# Mutations at the interface between a nanobody and a bacterial SRPBCC domain-containing protein

Target, a bacterial SRPBCC domain-containing protein (possibly a single domain of it): MKVVEVRRTIDAPPGKVWAILTDAKALQSSRLGITRIEGDIAPGSRFKLWAEVSPDRAFSLRVAECEANRHMVWEGGMPLGLFTGRRHYHLTPAGGGTELHIREEFTGLLSGLIWKSMPDLNPAFNQMADGVKRLAEGGRVEP

Starting binder, a nanobody (VHH): DVQLQASGGGSVQAGGSLRLSCVASQNIDIFQVMGWYRQVPGSQRERVALISRDATEYAGSVEGRFTISRDNAKNSIYLQMNNLKPEDSAVYYCRAIDDNDYWGQGTQVTVSS

The two are predicted to dock like this:
């Protein structure tokens, strides 16, 4: 199993952080490394996501788990257990703020080959976490 | 719909070479993994060679003799098979995988001693 993860302490309540993570428009327009989202980020929904690290290929994702203001999982990959990516978002209240933990786990029969082909994902994870923190802490929607 | 067309099979004597081609009906950049499998009658399909971007993986029995490659401009992958042995005789199948799993029709390779 291969893992990429990032943590941030955010000076905003979990509800505000959650609203950003479930707002497809905000996620694709705020330089988080996401260029386009088609569909809604809601319990049980499916959506497509394009990222700067792979601009020509959409990731087909499902919101596999969703507990408002606490935890969400985006799941995608290949059928038949060949490859699965599960991205966990955990929000933990911390003295009026939030600890955000983003963790993605890669599993499956082809995960070793696919992992070797992937770029380093740490910059993209840091970019996303920093962007969510910036928006939640009152980063202006203006211009 | 994705269609994969495999070609290049044939009969060759042991020690010879063949090159298989697999042409996809659309841009192969969308597939996370492509590759070649082979099957002899009465057996399951076995992995021969896989490619994901720049990373490759080979079955031990073909390593050093077979080379997988891709050409995005032609929507194709290839399998160069050198120093062929009778045990390489099989139907060879092209496979492409993203959030779906696609197989081409097979192409027969027959290696005579």
């Amino acid at each position: 199993m291969k893992v990429v993860e990032v943590r941030r302490t955010i000076d905003a309540p979990p509800g505000k952080v959650w609203a950003i993570l479930t707002d497809a428009k905000a996620l694709q327009s705020s330089r988080l490394g996401i260029t386009r989202i088609e569909g809604d980020i809601a319990p049980g929904s499916r959506f497509k996501l394009w990222a700067e690290v792979s601009p020509d290929r959409a990731f087909s994702l499902r919101v596999a788990e969703c507990e408002a203001n606490r935890h969400m999982v985006w799941e995608g990959g290949m059928p038949l257990g060949l490859f699965t990516g599960r991205r966990h978002y955990h929000l933990t209240p911390a003295g009026g703020g939030t600890e955000l933990h983003i963790r993605e786990e890669f599993t499956g029969l082809l995960s070793g080959l696919i992992w070797k082909s992937m770029p380093d994902l740490n910059p993209a994870f840091n970019q996303m976490a920093d962007g969510v923190k910036r928006l939640a802490e009152g980063g202006r929607v203006e211009p | 719909d994705v269609q994969l067309q495999a070609s290049g099979g044939g009969s060759v004597q042991a020690g010879g070479s063949l090159r298989l081609s697999c042409v996809a009906s659309q841009n192969i950049d969308i597939f996370q993994v492509m590759g070649w499998y082979r099957q002899v009658p009465g057996s399951q399909r076995e992995r021969v060679a896989l490619i994901s971007r720049d990373a490759t993986e080979y079955a031990g029995s073909v390593e050093g003799r077979f080379t997988i490659s891709r050409d995005n401009a032609k929507n194709s992958i290839y399998l160069q098979m050198n120093n062929l042995k009778p045990e390489d005789s099989a139907v060879y199948y092209c496979r492409a995988i993203d959030d779906n799993d696609y197989w081409g029709q097979g192409t027969q390779v027959t290696v005579s001693s």

The site on the target comprised a helical stretch (Leu110, Leu113, Ile114, Lys116 and Ser117), a largely hydrophobic loop (Met78, Pro79, Leu80, Leu82 and Phe83), the charged loop residues Asp56 and Arg57, and the strand residues Ser60 and Gly77. In the starting model, the binder's CDR2 lay along the helix and its CDR3 met the hydrophobic loop, while Gln32 and Val33 of CDR1 bridged the two. Numbering is sequential along each chain and follows no antibody scheme.

All structures and effects on binding described here were predicted by computation, and none was measured. Each design was built from, and compared with, the best one up to that point, termed the reference. Mutations were always made in the binder.

## CDR2 and the target helix

The first design carried phenylalanine in place of Leu50, a CDR2 residue that rested against target Leu113. The mutation was predicted to be severely damaging and was dropped. The binder could no longer be placed reliably on the target, so no new contacts could be read. A rigid aromatic ring may have been too bulky for the space beside the helix.

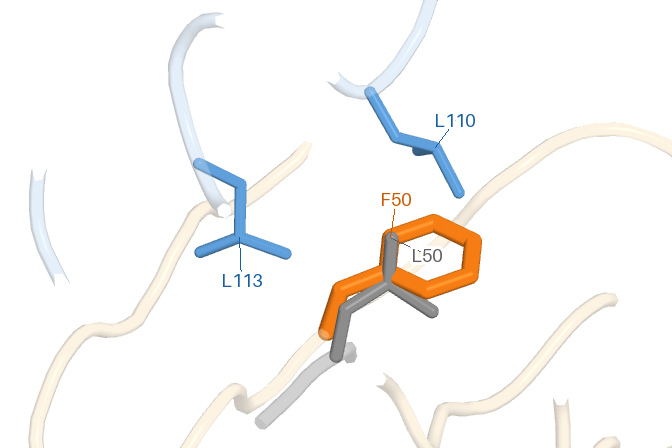
Phenylalanine (orange, the new side chain) in place of binder Leu50 (gray, the old), with target Leu110 and Leu113 in blue. Each close-up shows one of several predicted models, with close polar atoms joined by dashes; the text counts only contacts that most of the models share.

Lysine was tried in place of Arg53, which lay against target Ser117, hydrogen-bonded to its backbone and sat near the like charge of target Arg57. The modelled interface was about as good as before, and the reference stood. Lysine kept the packing with Ser117 but showed neither the hydrogen bond nor the close approach to Arg57, so a small loss and a small relief may have cancelled.

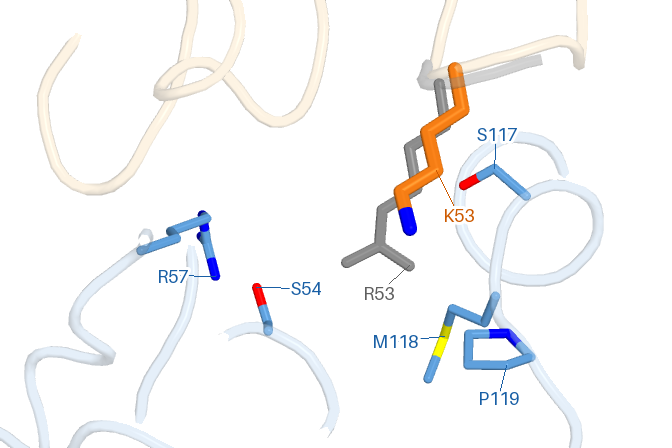
Lysine in place of binder Arg53, with target residues including Arg57, Ser117 and Pro119.

## CDR3 and the hydrophobic loop

The next design had leucine in place of Ile97, the CDR3 residue seated against target Met78 and Leu82. The modelled interface improved, and this design became the reference. Leucine touched the same residues, so the contacts alone did not explain the gain. Moving the branch point one carbon away from the backbone may have let an equally hydrophobic side chain fit the loop more comfortably.

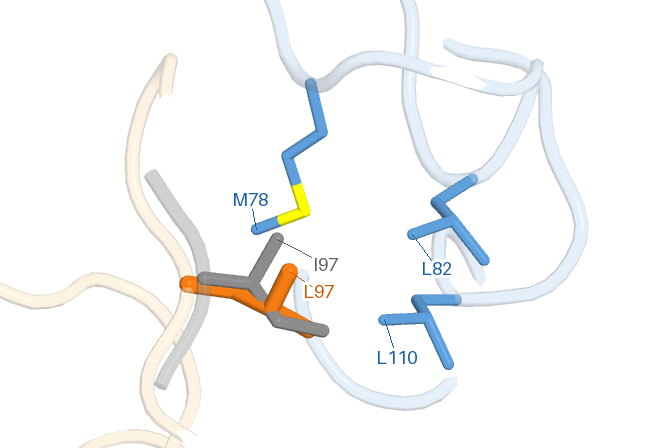
Leucine in place of binder Ile97, with target Met78, Leu82 and Leu110.

Arginine in place of Leu97 changed the side chain now facing target Met78 and Leu82. It was predicted to be highly damaging, and leucine was kept. No dependable model of the complex emerged. The likely difficulty was that a long, charged side chain would have to shed water against a nonpolar surface that offered no compensation.

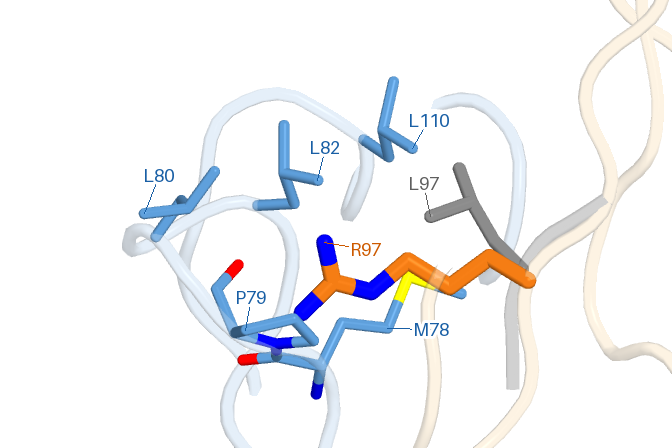
Arginine in place of binder Leu97, laid onto the reference pose, with target residues including Met78, Leu80 and Leu82.

Another design placed asparagine at the neighbouring position, in place of Asp98, which only grazed target Gly77, Met78 and Pro79. This mutation was predicted to be advantageous and joined Leu97 in the reference. Asparagine made the same faint contacts, leaving no visible cause for the gain. One possibility was that a neutral amide cost less than a carboxylate of similar shape at the edge of a hydrophobic loop.

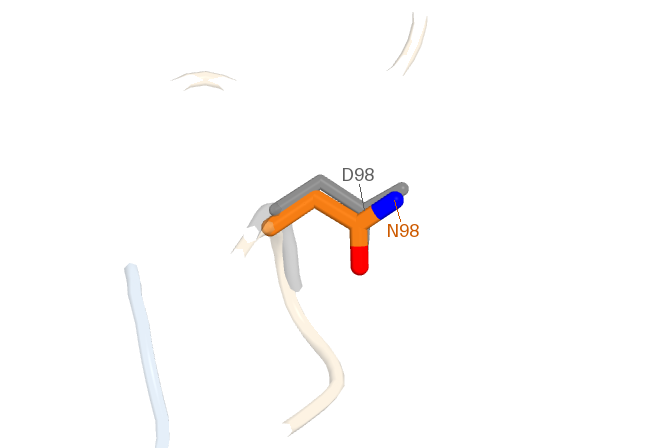
Asparagine in place of binder Asp98, with no target residue near enough to be drawn.

Glutamate in place of Asp99 lengthened a side chain that touched target Ser60 and formed a hydrogen bond with it. The prediction was essentially unchanged, and aspartate stayed. Glutamate preserved both interactions, suggesting that a carboxylate could reach the serine from either chain length.

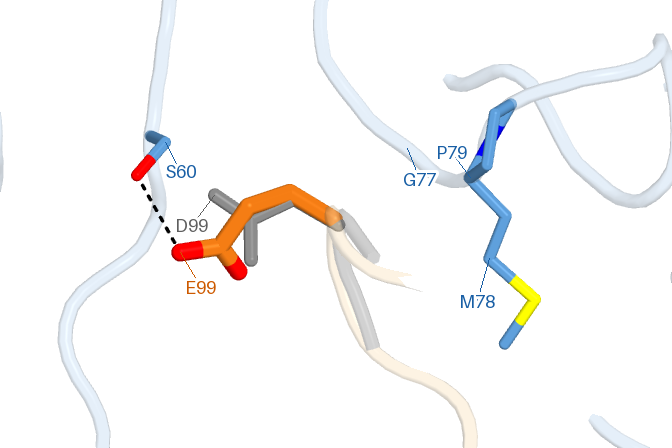
Glutamate in place of binder Asp99, with target Ser60, Gly77, Met78 and Pro79.

Aspartate was then introduced in place of Leu97, the partner of target Met78 and Leu82. The modelled interface deteriorated sharply, and the reference was retained. The binder's position on the target became uncertain. Aspartate is close to leucine in shape and opposite to arginine in charge, which suggested that this patch disfavored charge of either sign.

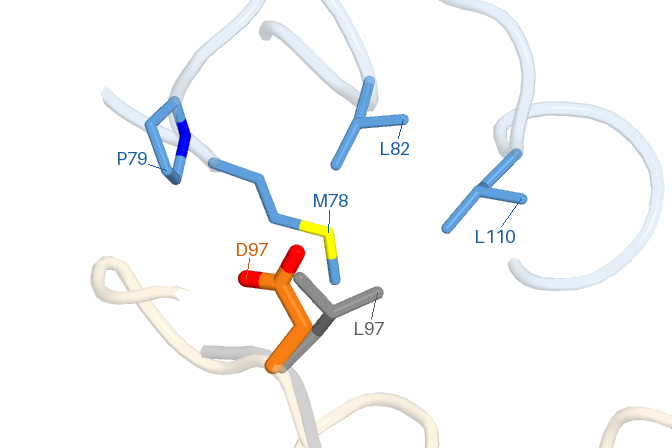
Aspartate in place of binder Leu97, laid onto the reference pose, with target Met78, Pro79, Leu82 and Leu110.

The following design carried tyrosine in place of Asn100, which made only glancing contact with target Pro79. It was predicted to be tolerated, without a benefit, and was not carried forward. Despite its much larger surface, tyrosine also merely brushed Pro79. The position probably lay too far toward the rim for a ring to add useful packing.

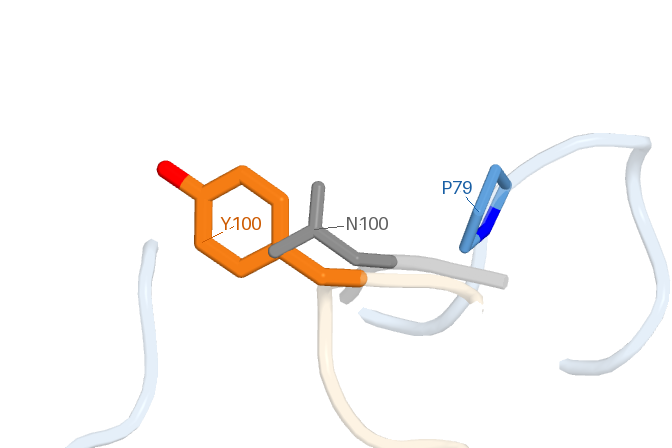
Tyrosine in place of binder Asn100, with target Pro79.

## CDR2 around target Leu113 and Ser117

Methionine in place of Leu50 altered the side chain lying against target Leu113. The modelled interface neither improved nor deteriorated appreciably, so Leu50 remained. Methionine touched Leu113 only lightly, while binder Glu57 gained a contact with that residue and may have made up the difference. A flexible, unbranched chain was apparently easier to accommodate here than the phenylalanine ring.

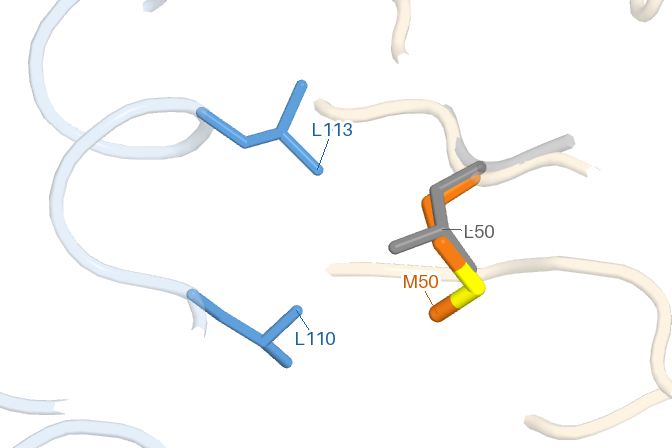
Methionine in place of binder Leu50, with target Leu110 and Leu113.

Aspartate was tried in place of Ser52, which contacted target Leu113 and hydrogen-bonded to target Ser117. The mutation was predicted to be damaging and was set aside. Aspartate retained both interactions and added packing against Ser117, but binder Gln32 lost its contact with target Phe83. The larger, charged group may have nudged the binder enough to loosen CDR1.

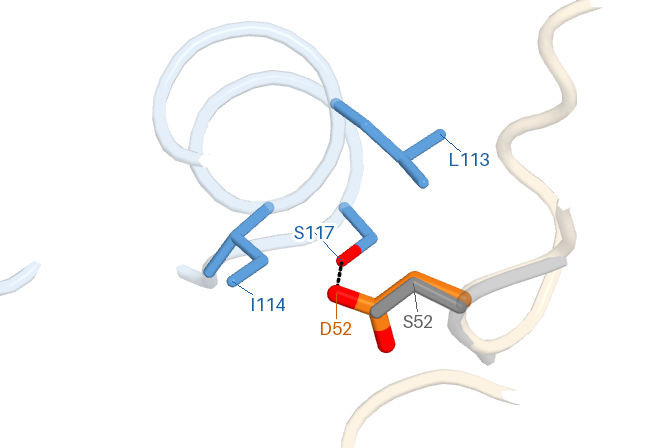
Aspartate in place of binder Ser52, with target Leu113, Ile114 and Ser117.

Histidine in place of Ser52 put a ring at the same point of contact with target Leu113 and Ser117. The modelled interface deteriorated, and serine was kept. Histidine lay against target Leu113 and Ile114 and formed hydrogen bonds with the Ile114 backbone and with Ser117. Elsewhere, however, binder Gln32 lost a hydrogen bond to target Arg57, and binder Ala55 no longer met target Ser117. Both replacements of Ser52 thus gained local contacts while losing others, consistent with a small residue allowing the binder as a whole to seat better.

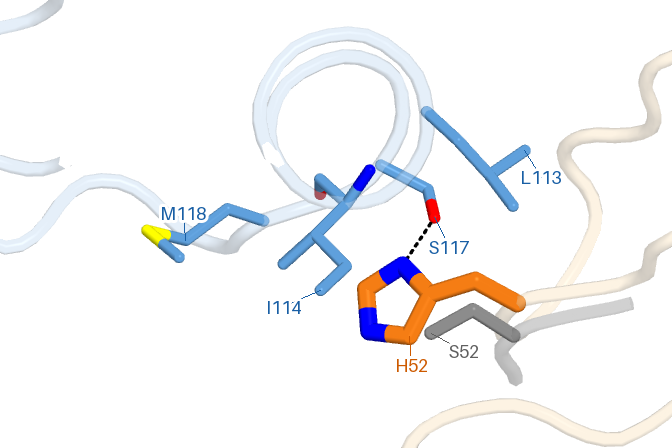
Histidine in place of binder Ser52, with target Leu113, Ile114, Ser117 and Met118.

## CDR1 and the charged loop

In CDR1, leucine was introduced in place of Asp29. This aspartate had been near the like charge of target Asp56 in the starting model, and in the current reference it just reached target Arg57. The mutation was predicted to be advantageous, giving a new reference with Leu29, Leu97 and Asn98. Leucine settled against target Asp56. The gain could have come from this packing, from removing a negative charge near an acidic residue, or from both.

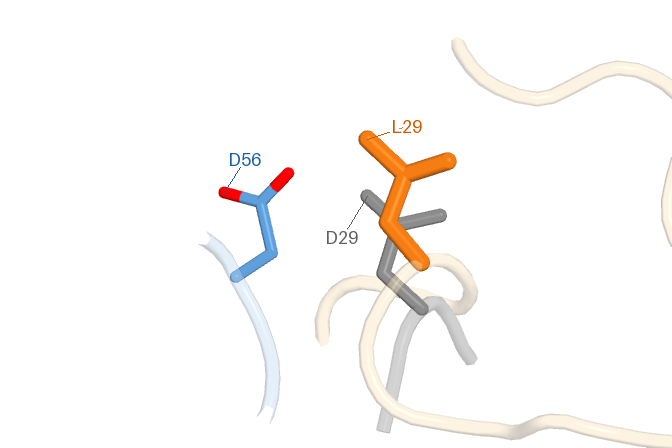
Leucine in place of binder Asp29, with target Asp56.

## CDR3 and CDR2 across the site

Proline was tried in place of Leu97, which still rested on target Met78 and Leu82. The modelled interface deteriorated greatly, and the mutation was discarded. Proline itself touched both residues, but binder Gln32 lost contact with target Met78 and Phe83, and binder Val33 with Met78. Its short ring and constrained backbone may have reshaped CDR3 and disturbed the seating of CDR1. Nonpolar character alone therefore seemed insufficient at this position.

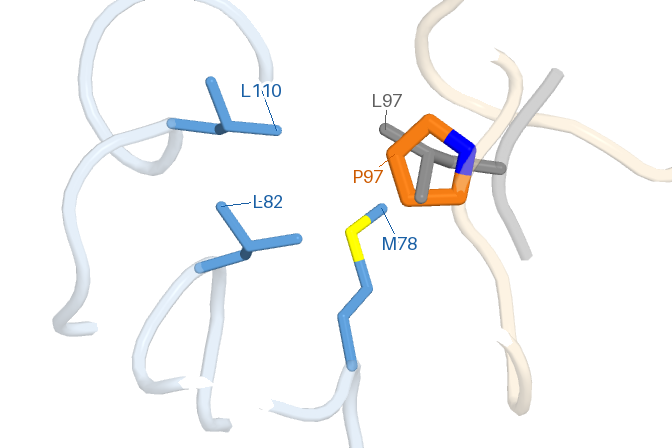
Proline in place of binder Leu97, with target Met78, Leu82 and Leu110.

Glutamate in place of Asp99, the hydrogen-bonding partner of target Ser60, was examined again now that Leu29 was present. It was predicted to be tolerated, and the reference did not change. The bond and the packing with Ser60 both persisted, supporting the view that the two acids were interchangeable here.

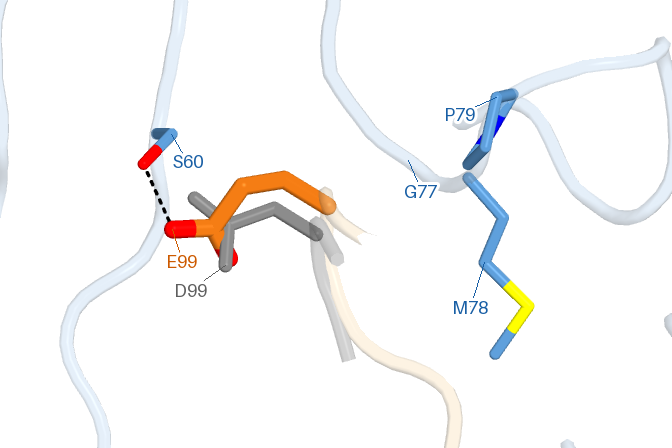
Glutamate in place of binder Asp99, shown beside target Ser60, Gly77, Met78 and Pro79.

A further design had asparagine in place of Arg95, a CDR3 residue in marginal contact with target Leu82. This was predicted to be damaging, so arginine was retained. Asparagine made no consistent contact with the target. The loss of so slight an interaction hardly explained the result, and arginine may also have helped to hold CDR3 in shape.

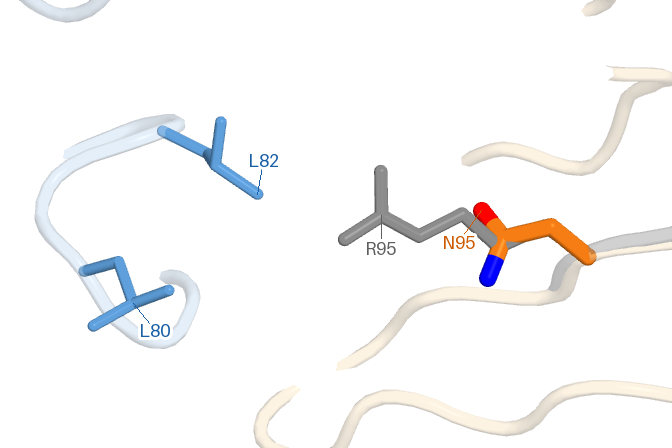
Asparagine in place of binder Arg95, with target Leu80 and Leu82.

Lysine in place of Arg53 was revisited in the current reference, where the arginine simply leaned on target Ser117. The modelled interface held about level, and Arg53 stayed. Lysine made the same contact, which either long, basic side chain seemed able to supply.

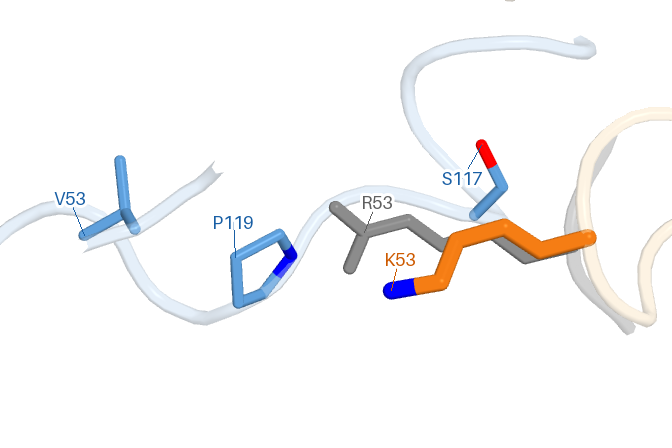
Lysine in place of binder Arg53, with target Val53, Ser117 and Pro119.

Glutamine in place of Leu97 put a neutral amide where leucine had met target Met78 and Leu82. The mutation was predicted to be strongly damaging and was not adopted. Glutamine kept the contact with Met78 but not with Leu82, and binder Val33 parted from target Leu110. Even without a charge, a polar group appeared poorly suited to this hydrophobic patch.

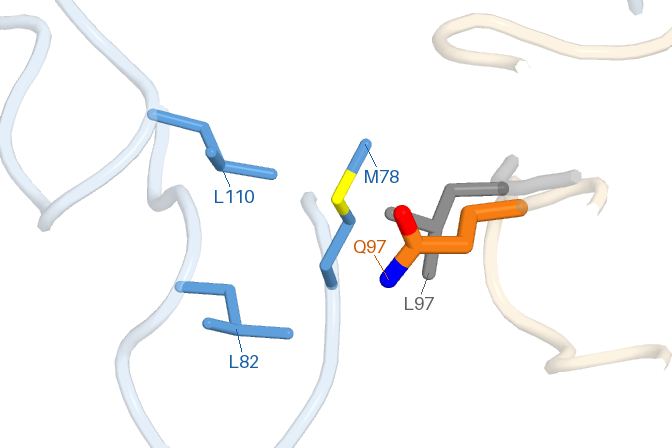
Glutamine in place of binder Leu97, with target Met78, Leu82 and Leu110.

## The interface as a whole

The best design overall carried leucine in place of Asp29, leucine in place of Ile97 and asparagine in place of Asp98. It was predicted to be far better than the starting nanobody, and its interface was modelled with confidence.

Final sequence: DVQLQASGGGSVQAGGSLRLSCVASQNILIFQVMGWYRQVPGSQRERVALISRDATEYAGSVEGRFTISRDNAKNSIYLQMNNLKPEDSAVYYCRALNDNDYWGQGTQVTVSS

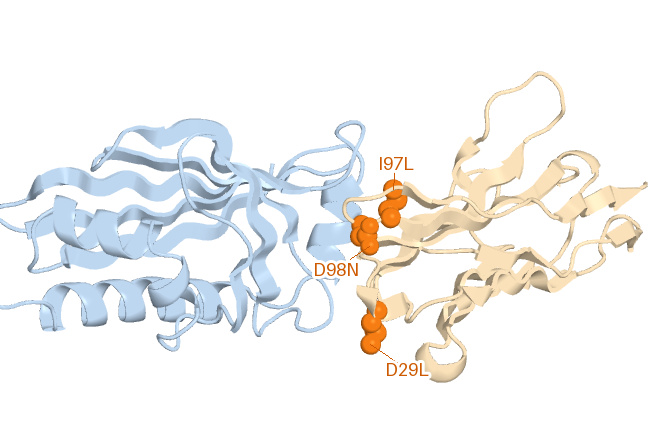
The final complex, with the target in pale blue, the binder in pale orange and the mutated side chains Leu29, Leu97 and Asn98 as orange spheres.

The predictions favored a binder that covered the target's hydrophobic loop and helix together. Against target Met78 and Leu82, binder position 97 called for an aliphatic side chain: leucine did better than isoleucine, whereas arginine, aspartate, glutamine and proline were all strongly disfavored. Binder Gln32 and Val33 linked the loop to the helix. They were never mutated, but several poorer designs lost contacts through them, which argued for preserving their fit.

Along the target helix, the predictions favored leucine or methionine over phenylalanine at binder position 50, and the small, hydrogen-bonding serine over aspartate or histidine at position 52. Either arginine or lysine served at binder position 53, and either acid at position 99 maintained the bond to target Ser60.

At the margins, the models preferred leucine to aspartate at binder position 29 near target Asp56, asparagine to aspartate at position 98, and arginine to asparagine at position 95, while tyrosine at position 100 added nothing. The main features to avoid, as predicted, were polarity or proline at position 97, aspartate at positions 29 and 98, and added bulk against the helix at positions 50 and 52.